# Side-chain swaps in a nanobody against a multi-sensor hybrid histidine kinase

The target is a multi-sensor hybrid histidine kinase from Pseudomonadota, possibly a single domain of it.

Target sequence: MSDADLNLLPLIDDEVIVELRDVMEDGFAELINIFLQDLPVQIEQLQGAIAQGNADDLYRVAHKLKSGCGSIGAPRLTELVRRLEQAGRQKTLEGAVELLRQAETVAGETVAGLQAQLN

Starting nanobody, numbered sequentially along the chain: QVQLVESGGGLAKPGGSLRLSCVATGTSIKMFLLGWYRQAPGKDRELVAEITLNGGAEYADSVKGRFTISRDDAKNAVYLQMSDLKSEDTAVYYCNIEPLYDGALDVEEDEYWGQGTRVTVSS

This is the structural model for those sequences.
């Protein structure tokens, strides 16, 4: 059991979004679209690592995705990816399939939240 | 060609300070995950610190409170301020950059490393 309740984490962190708009200025929409294009590729790589039992690849892909999700202001997805990263680091893939299914669901919700930021 | 050039390493006494610099050429570092790694003799390379485009940083437990990573996008540089140095900080320190999002940049490598800068902490 995690120490954190996923439902307590917002899908989108408004404070991060405000800071990201300030840092990126005119490039904000482009960054969001790049993240949205990249996310399904990263999830597919997580699926592949889990299917192959490759804990090192799971760690590497999850670490990068965790950083990208954190930078875009998606704390709930970030926490699920952090758990996948931990599974890869500990070389224990029990439960990783279920974590990935949860991450895929939260990723869909996160995509919708980020698309709303482009208005 | 993307290149990373580290500098600022050297000899320090316990309790001393050093500032490592890494300057990138051939790409903007803006949408990269920027990091410092280190490798002591006979040990695996380990993450020391990472910083993202909005300034969020992570640190290895062994350096929290003593080291600070920072970035300067105008100078295309990432820094590691090392304070309260200990003998166990002796290592070669490597700068690393990795595209934060694969679609953001037209680069041929998954990540880039510098050649390293040696830090020695001895009494």
């Amino acid at each position: 059991m995690s120490d954190a309740d996923l439902n307590l984490l917002p899908l989108i962190d408004d404070e991060v979004i405000v800071e990201l708009r300030d840092v990126m200025e005119d490039g904000f929409a482009e960054l969001i679209n790049i993240f949205l294009q990249d996310l399904p590729v990263q999830i597919e790589q997580l699926q592949g690592a889990i299917a192959q039992g490759n804990a090192d690849d799971l760690y590497r892909v999850a670490h990068k995705l965790k950083s990208g999700c954190g930078s875009i202001g998606a704390p709930r997805l970030t926490e699920l990816v952090r758990r996948l990263e931990q599974a890869g680091r500990q070389k224990t893939l029990e439960g990783a399939v279920e974590l990935l299914r949860q991450a895929e669901t939260v990723a869909g919700e996160t995509v919708a939240g980020l698309q709303a930021q482009l208005n | 060609q993307v290149q990373l050039v580290e500098s600022g390493g050297g000899l320090a006494k316990p309790g001393g300070s050093l500032r490592l610099s890494c300057v990138a050429t051939g790409t903007s570092i803006k949408m990269f995950l920027l990091g410092w790694y280190r490798q002591a003799p006979g040990k695996d390379r380990e993450l020391v610190a990472e910083i993202t485009l909005n300034g969020g940083a992570e640190y290895a437990d062994s350096v929290k409170g003593r080291f600070t990573i920072s970035r300067d996008d105008a100078k295309n540089a990432v820094y590691l301020q090392m304070s309260d140095l200990k003998s166990e900080d002796t290592a070669v320190y490597y700068c690393n950059i990795e595209p934060l999002y694969d679609g953001a940049l037209d680069v041929e490598e998954d990540e880039y490393w510098g050649q390293g800068t040696r830090v020695t902490v001895s009494s």

All structures and changes in binding described here are computed, not measured.

## 1. G103F

G103, in the binder's CDR3, only grazes target I34 and D38. The swap is predicted to stabilize the complex, and the mutant becomes the parent. F103 lies against target Q37, D38 and V41, while binder D102 gains a hydrogen bond to target Q42. The ring probably covers helix surface that glycine leaves bare.

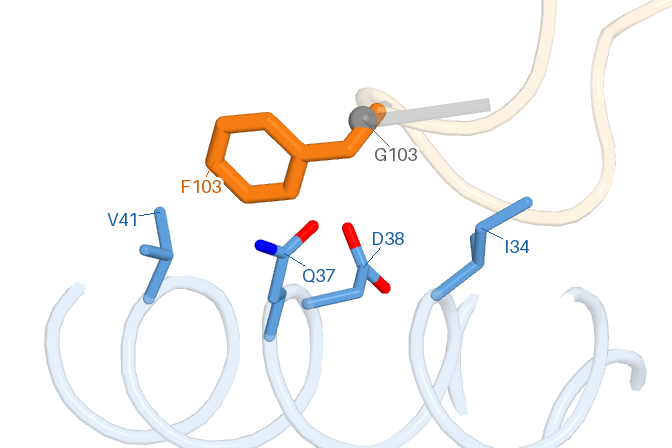
G103F near target I34, Q37, D38 and V41, with the old side chain gray, the new one orange and target residues blue. Here and below, any dashes link polar atoms that lie close in one sampled model; the text goes by what most predictions agree on, which may be fewer bonds.

## 2. L53Y

L53, in CDR2, rests on target L20 and M24. The predicted effect is negative, so leucine stays. Y53 keeps target L20 and hydrogen-bonds to the backbone of target S71, but leaves M24; binder K30 and T52 also lose packing. The new bond apparently cannot repay the lost nonpolar contact.

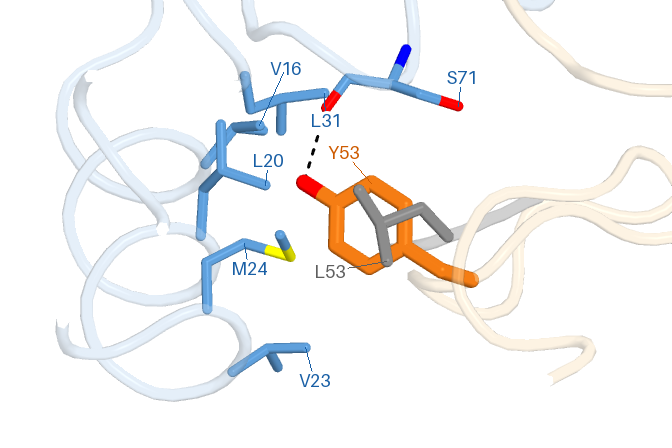
L53Y with target L20, M24 and S71.

## 3. E50P+F103L+A104T

Binder E50 hydrogen-bonds to target H63, F103 covers target Q37, D38 and V41, and A104 touches target I34. This mutant is far less likely to bind, by the model, and is dropped. It has no reliable docked structure. Proline may distort the strand at position 50, though any of the swaps could contribute.

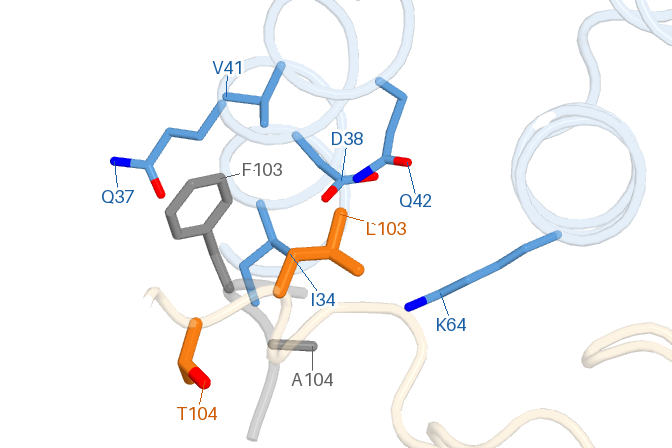
F103L+A104T laid onto the parent's pose, near target I34, Q37, D38 and V41.

## 4. Y101W+D102S+F103Y

Binder Y101 sits among target L31, I34, F35, D38 and G68. Beside it and F103, D102 forms a salt bridge with target K64 and a hydrogen bond with target Q42. The mutant is predicted to bind worse, leaving the parent unchanged. W101 trades target I34 and D38 for S71 and I72, S102 retains only a backbone bond to target D38, and Y103 scarcely reaches that residue. The altered loop seems to sit less snugly.

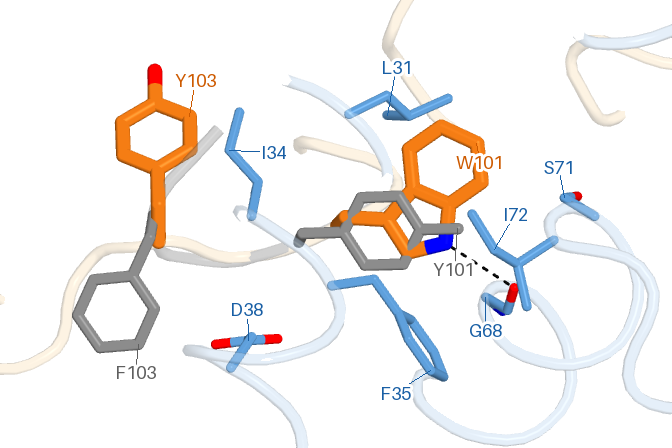
Y101W+F103Y among target L31, I34, F35, D38 and G68.

## 5. L33D+D102P

L33, in CDR1, leans on target S67, and binder D102 links to target D38, Q42 and K64. Together the swaps are predicted to destabilize the complex severely, and they are discarded. The model cannot place the binder with confidence. Burying a charge at position 33 could be costly, but this pair does not separate the effects.

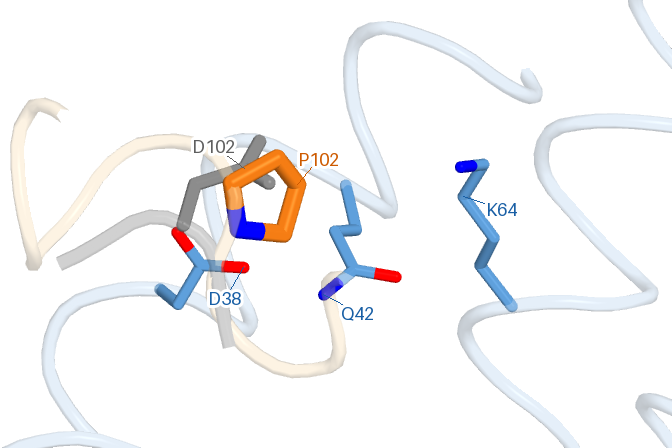
D102P beside target D38, Q42 and K64.

## 6. L53N+D102Y

Binder L53 contacts target L20 and M24, while D102 pairs with target K64. The predicted effect is strongly negative, and the parent stands. No dependable pose emerges. Asparagine probably suits the nonpolar patch poorly, and tyrosine may be too bulky at position 102.

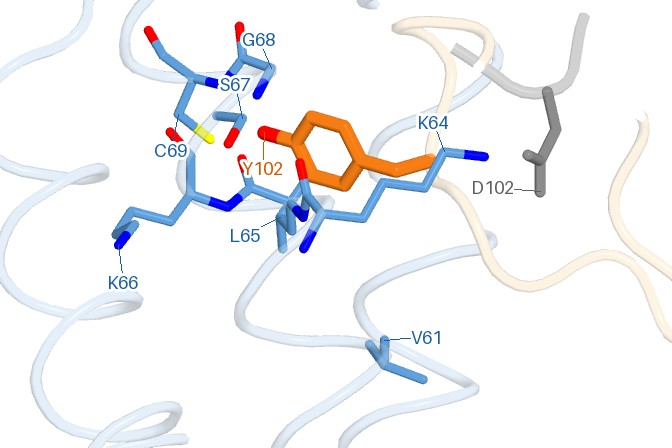
D102Y laid onto the parent's pose, near target K64, S67 and G68.

## 7. E50Y+N54H+L100S

Binder E50 and N54 hydrogen-bond to target H63 and the backbone of target G70, respectively, and L100 lies over target S67 and G68. Predicted to bind much worse, the mutant is set aside. Its placement is uncertain; disturbing polar anchors and nonpolar cover at once may remove too much support.

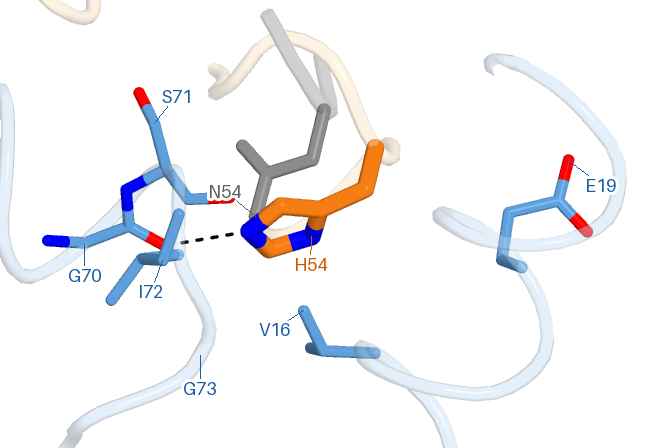
N54H near target V16, G70 and S71.

## 8. L33T+D102G+F103K

Binder L33 touches target S67, D102 bridges to target K64, and F103 spans target Q37, D38 and V41. By the model, this mutant is less likely to bind, and it is not kept. T33 and K103 make only glancing contact, and G102 keeps just the backbone bond to target D38. Lysine finds no salt bridge with that aspartate, suggesting that ring packing matters more here than opposite charge.

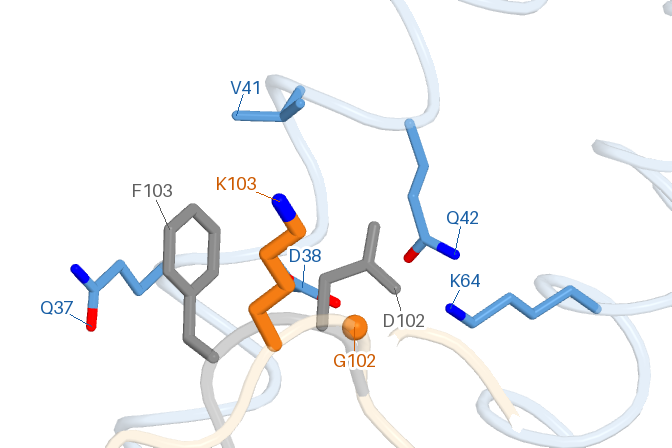
D102G+F103K with target Q37, D38, V41, Q42 and K64.

## 9. L33F+L100R

Both binder leucines rest on target S67, and L100 also on target G68. The swaps are predicted to destabilize the complex greatly, so both leucines remain. No convincing arrangement is found. Larger side chains may crowd this helix face, and arginine could be repelled by target K64.

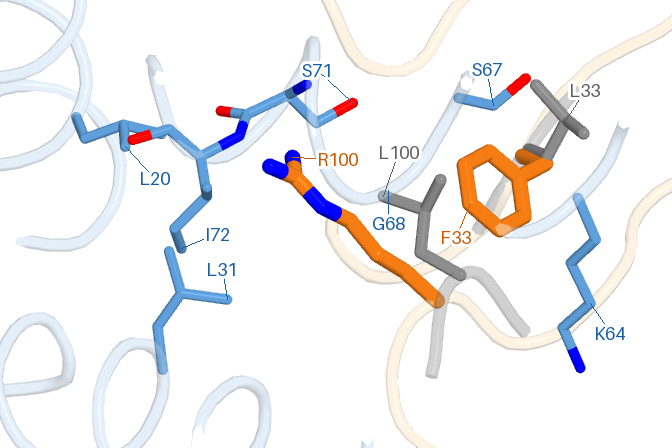
L33F+L100R laid onto the parent's pose, near target K64, S67 and G68.

## 10. K30Y+M31V+E58Y

Binder K30 and M31 contact target M24, K30 also hydrogen-bonds to the backbone of target V23, and E58 forms a salt bridge with target K66. The mutant is predicted to bind far worse and is abandoned. Without a trustworthy pose the cause is unclear, although removal of the salt bridge is a candidate.

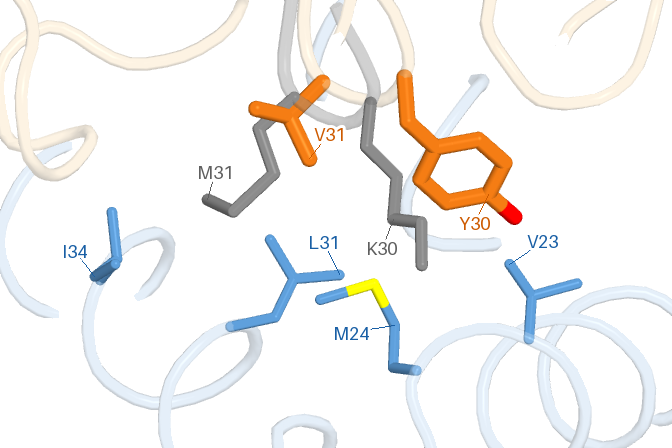
K30Y+M31V near target V23, M24, L31 and I34.

## 11. K30I+M31F+Y101W

Binder K30 and M31 adjoin target M24, while Y101 fills the patch around target F35 and bonds to the backbone of target G68. The predicted effect is negative, and the parent is retained. I30 touches target V23, F31 adds target L31, and W101 adds target S71 but lacks the hydrogen bond. Binder E98 and P99 lose their hold on target K64, perhaps because the larger rings displace CDR3.

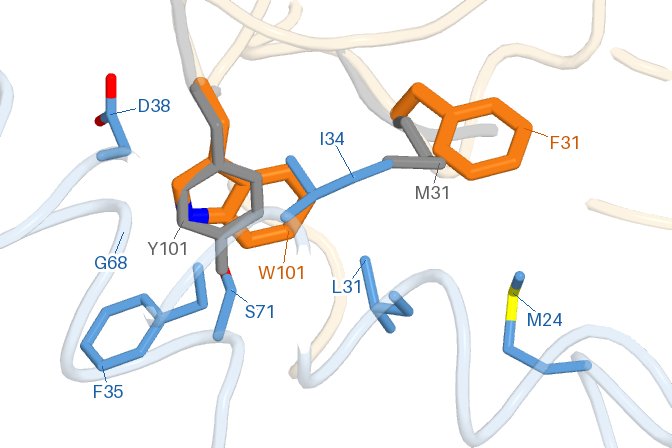
M31F+Y101W with target M24, L31, I34, F35 and G68.

## 12. K30S+F103G

Binder K30 reaches target V23 and M24, and F103 lies along target Q37, D38 and V41. The mutant is less likely to bind, by the model, and goes no further. S30 has no lasting contact, G103 merely brushes the helix, and binder D102 loses target Q42. This reverses the first swap, consistent with the ring's value, though K30S may share the cost.

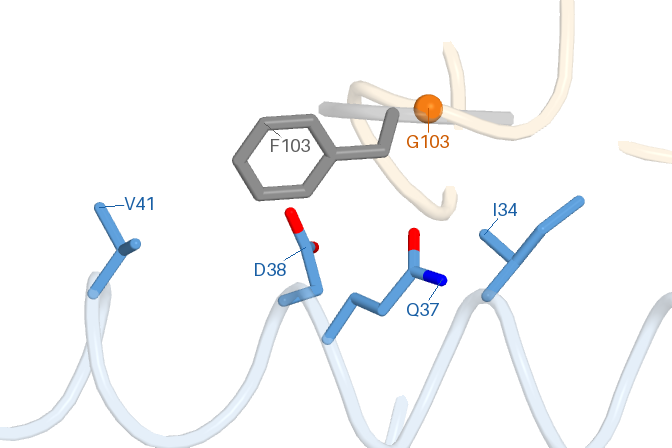
F103G beside target I34, Q37, D38 and V41.

## 13. Y101F+D102P+L105P

Binder Y101 bonds to the backbone of target G68, D102 pairs with target K64 but lies near the like-charged target D38, and L105 has no steady partner. The combination is predicted to stabilize the complex and becomes the parent. F101 preserves the packing without the hydrogen bond, P102 rests on target K64, and P105 meets target Q37. Binder F103 leaves Q37 but gains target Q42, Q45 and a backbone bond to D38.

The prolines may stiffen the loop, and losing aspartate may relieve repulsion, but no swap is isolated. Since D102P is tolerated here, suspicion for mutant 5 shifts toward L33D.

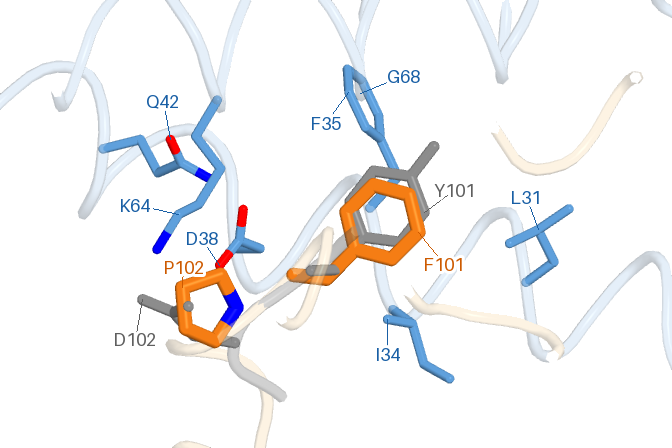
Y101F+D102P among target L31, I34, F35, D38, K64 and G68.

## 14. L33D+N54S

Binder L33 contacts target S67, and N54 contacts target S71. This pair is predicted to bind worse than the new parent and is dropped. D33 hydrogen-bonds to target S67, while S54 still touches target S71. The bond probably fails to offset stripping water from a carboxylate, although N54S may contribute.

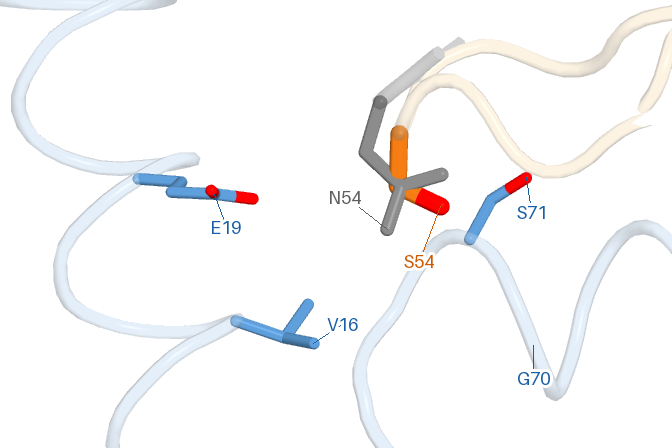
N54S near target V16, G70 and S71.

## 15. P99A

Binder P99 makes only slight contact with target K64. The swap is predicted to destabilize the complex, so proline stays. A99 has no stable contact. Binder D110 replaces E98 in a salt bridge with target K64, and binder F101 leaves target G68. These shifts suggest that proline acts by shaping CDR3.

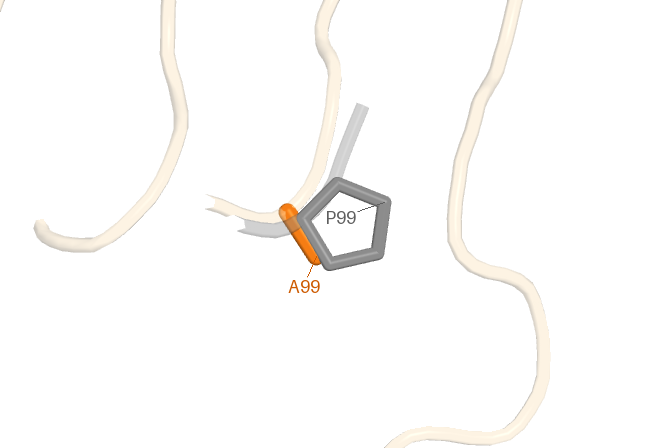
P99A, with no target residue close enough to be drawn.

## 16. L33Y

Binder L33 sits against target S67. The predicted effect is negative, and the parent is unchanged. Y33 keeps that contact and hydrogen-bonds to target H63, but binder L100 loses target S67. The ring seems to crowd its neighbor, and leucine appears to fit better than the larger or more polar alternatives tried.

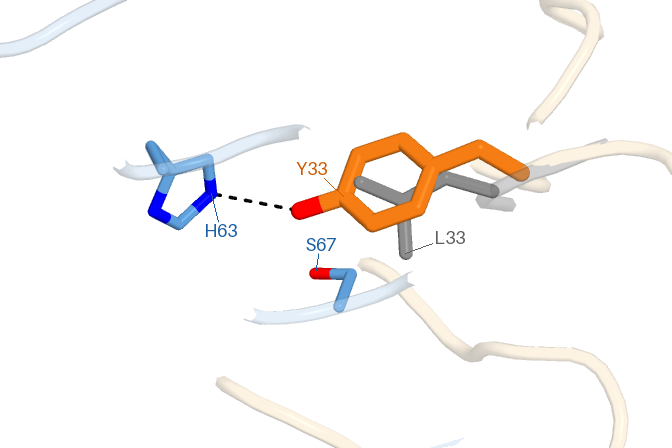
L33Y with target H63 and S67.

## 17. K30L+T52I

Binder K30 lies against target M24, and T52 hydrogen-bonds to target S71. By the model, the mutant is more likely to bind, and it is carried forward. L30 keeps target M24, while I52 exchanges the hydrogen bond for packing across target S67, G70 and S71; binder L53 loses target L31. Better nonpolar coverage is a plausible reason, but the swaps cannot be credited separately.

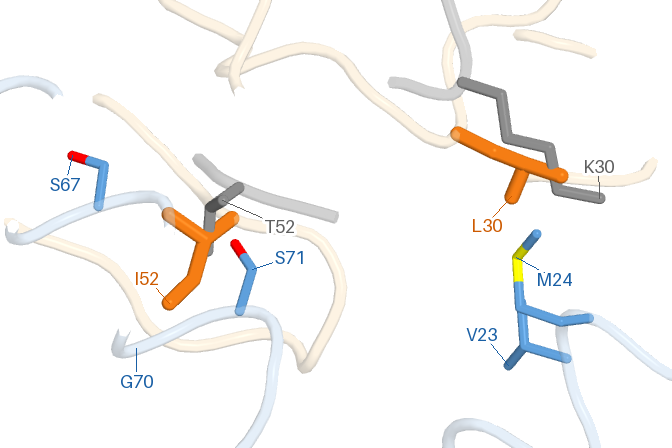
K30L+T52I with target V23, M24, S67, G70 and S71.

## Resulting design

The best design is mutant 17, carrying K30L+T52I+Y101F+D102P+F103 in place of the starting residues, together with L105P; its F103 comes from the first swap, G103F. It is predicted to bind far better than the start, with a confidently modelled interface.

Its sequence: QVQLVESGGGLAKPGGSLRLSCVATGTSILMFLLGWYRQAPGKDRELVAEIILNGGAEYADSVKGRFTISRDDAKNAVYLQMSDLKSEDTAVYYCNIEPLFPFAPDVEEDEYWGQGTRVTVSS

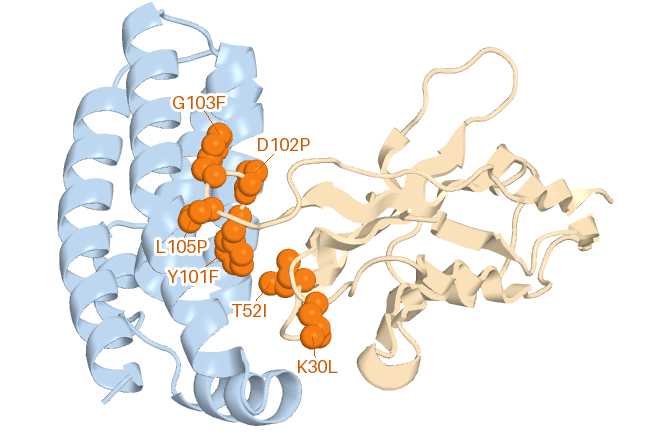
The final complex, with the target pale blue, the binder pale orange and side chains that differ from the start as orange spheres.

## What the predictions favor

The predictions favor nonpolar coverage of the target's helices. Binder F101 occupies the patch formed by target L31, I34, F35 and G68, and F103, the only gain from a lone swap, covers target D38, V41, Q42 and Q45. Proline at binder position 99 appears to support this loop, and those at 102 and 105 may help. Medium aliphatic side chains suit binder positions 33, 52 and 100 around target S67, and positions 30 and 53 against target M24 and L20.

The favored design also keeps polar anchors, none tested alone: binder E50 to target H63, N54 to the backbone of target G70, E58 to target K66, and E98 to target K64.

The predictions argue against tyrosine at binder positions 33 and 53 and against alanine at 99. On evidence from combined swaps, they also disfavor aspartate at 33, tryptophan at 101 and replacing F103. An added hydrogen bond is not enough when it costs close packing.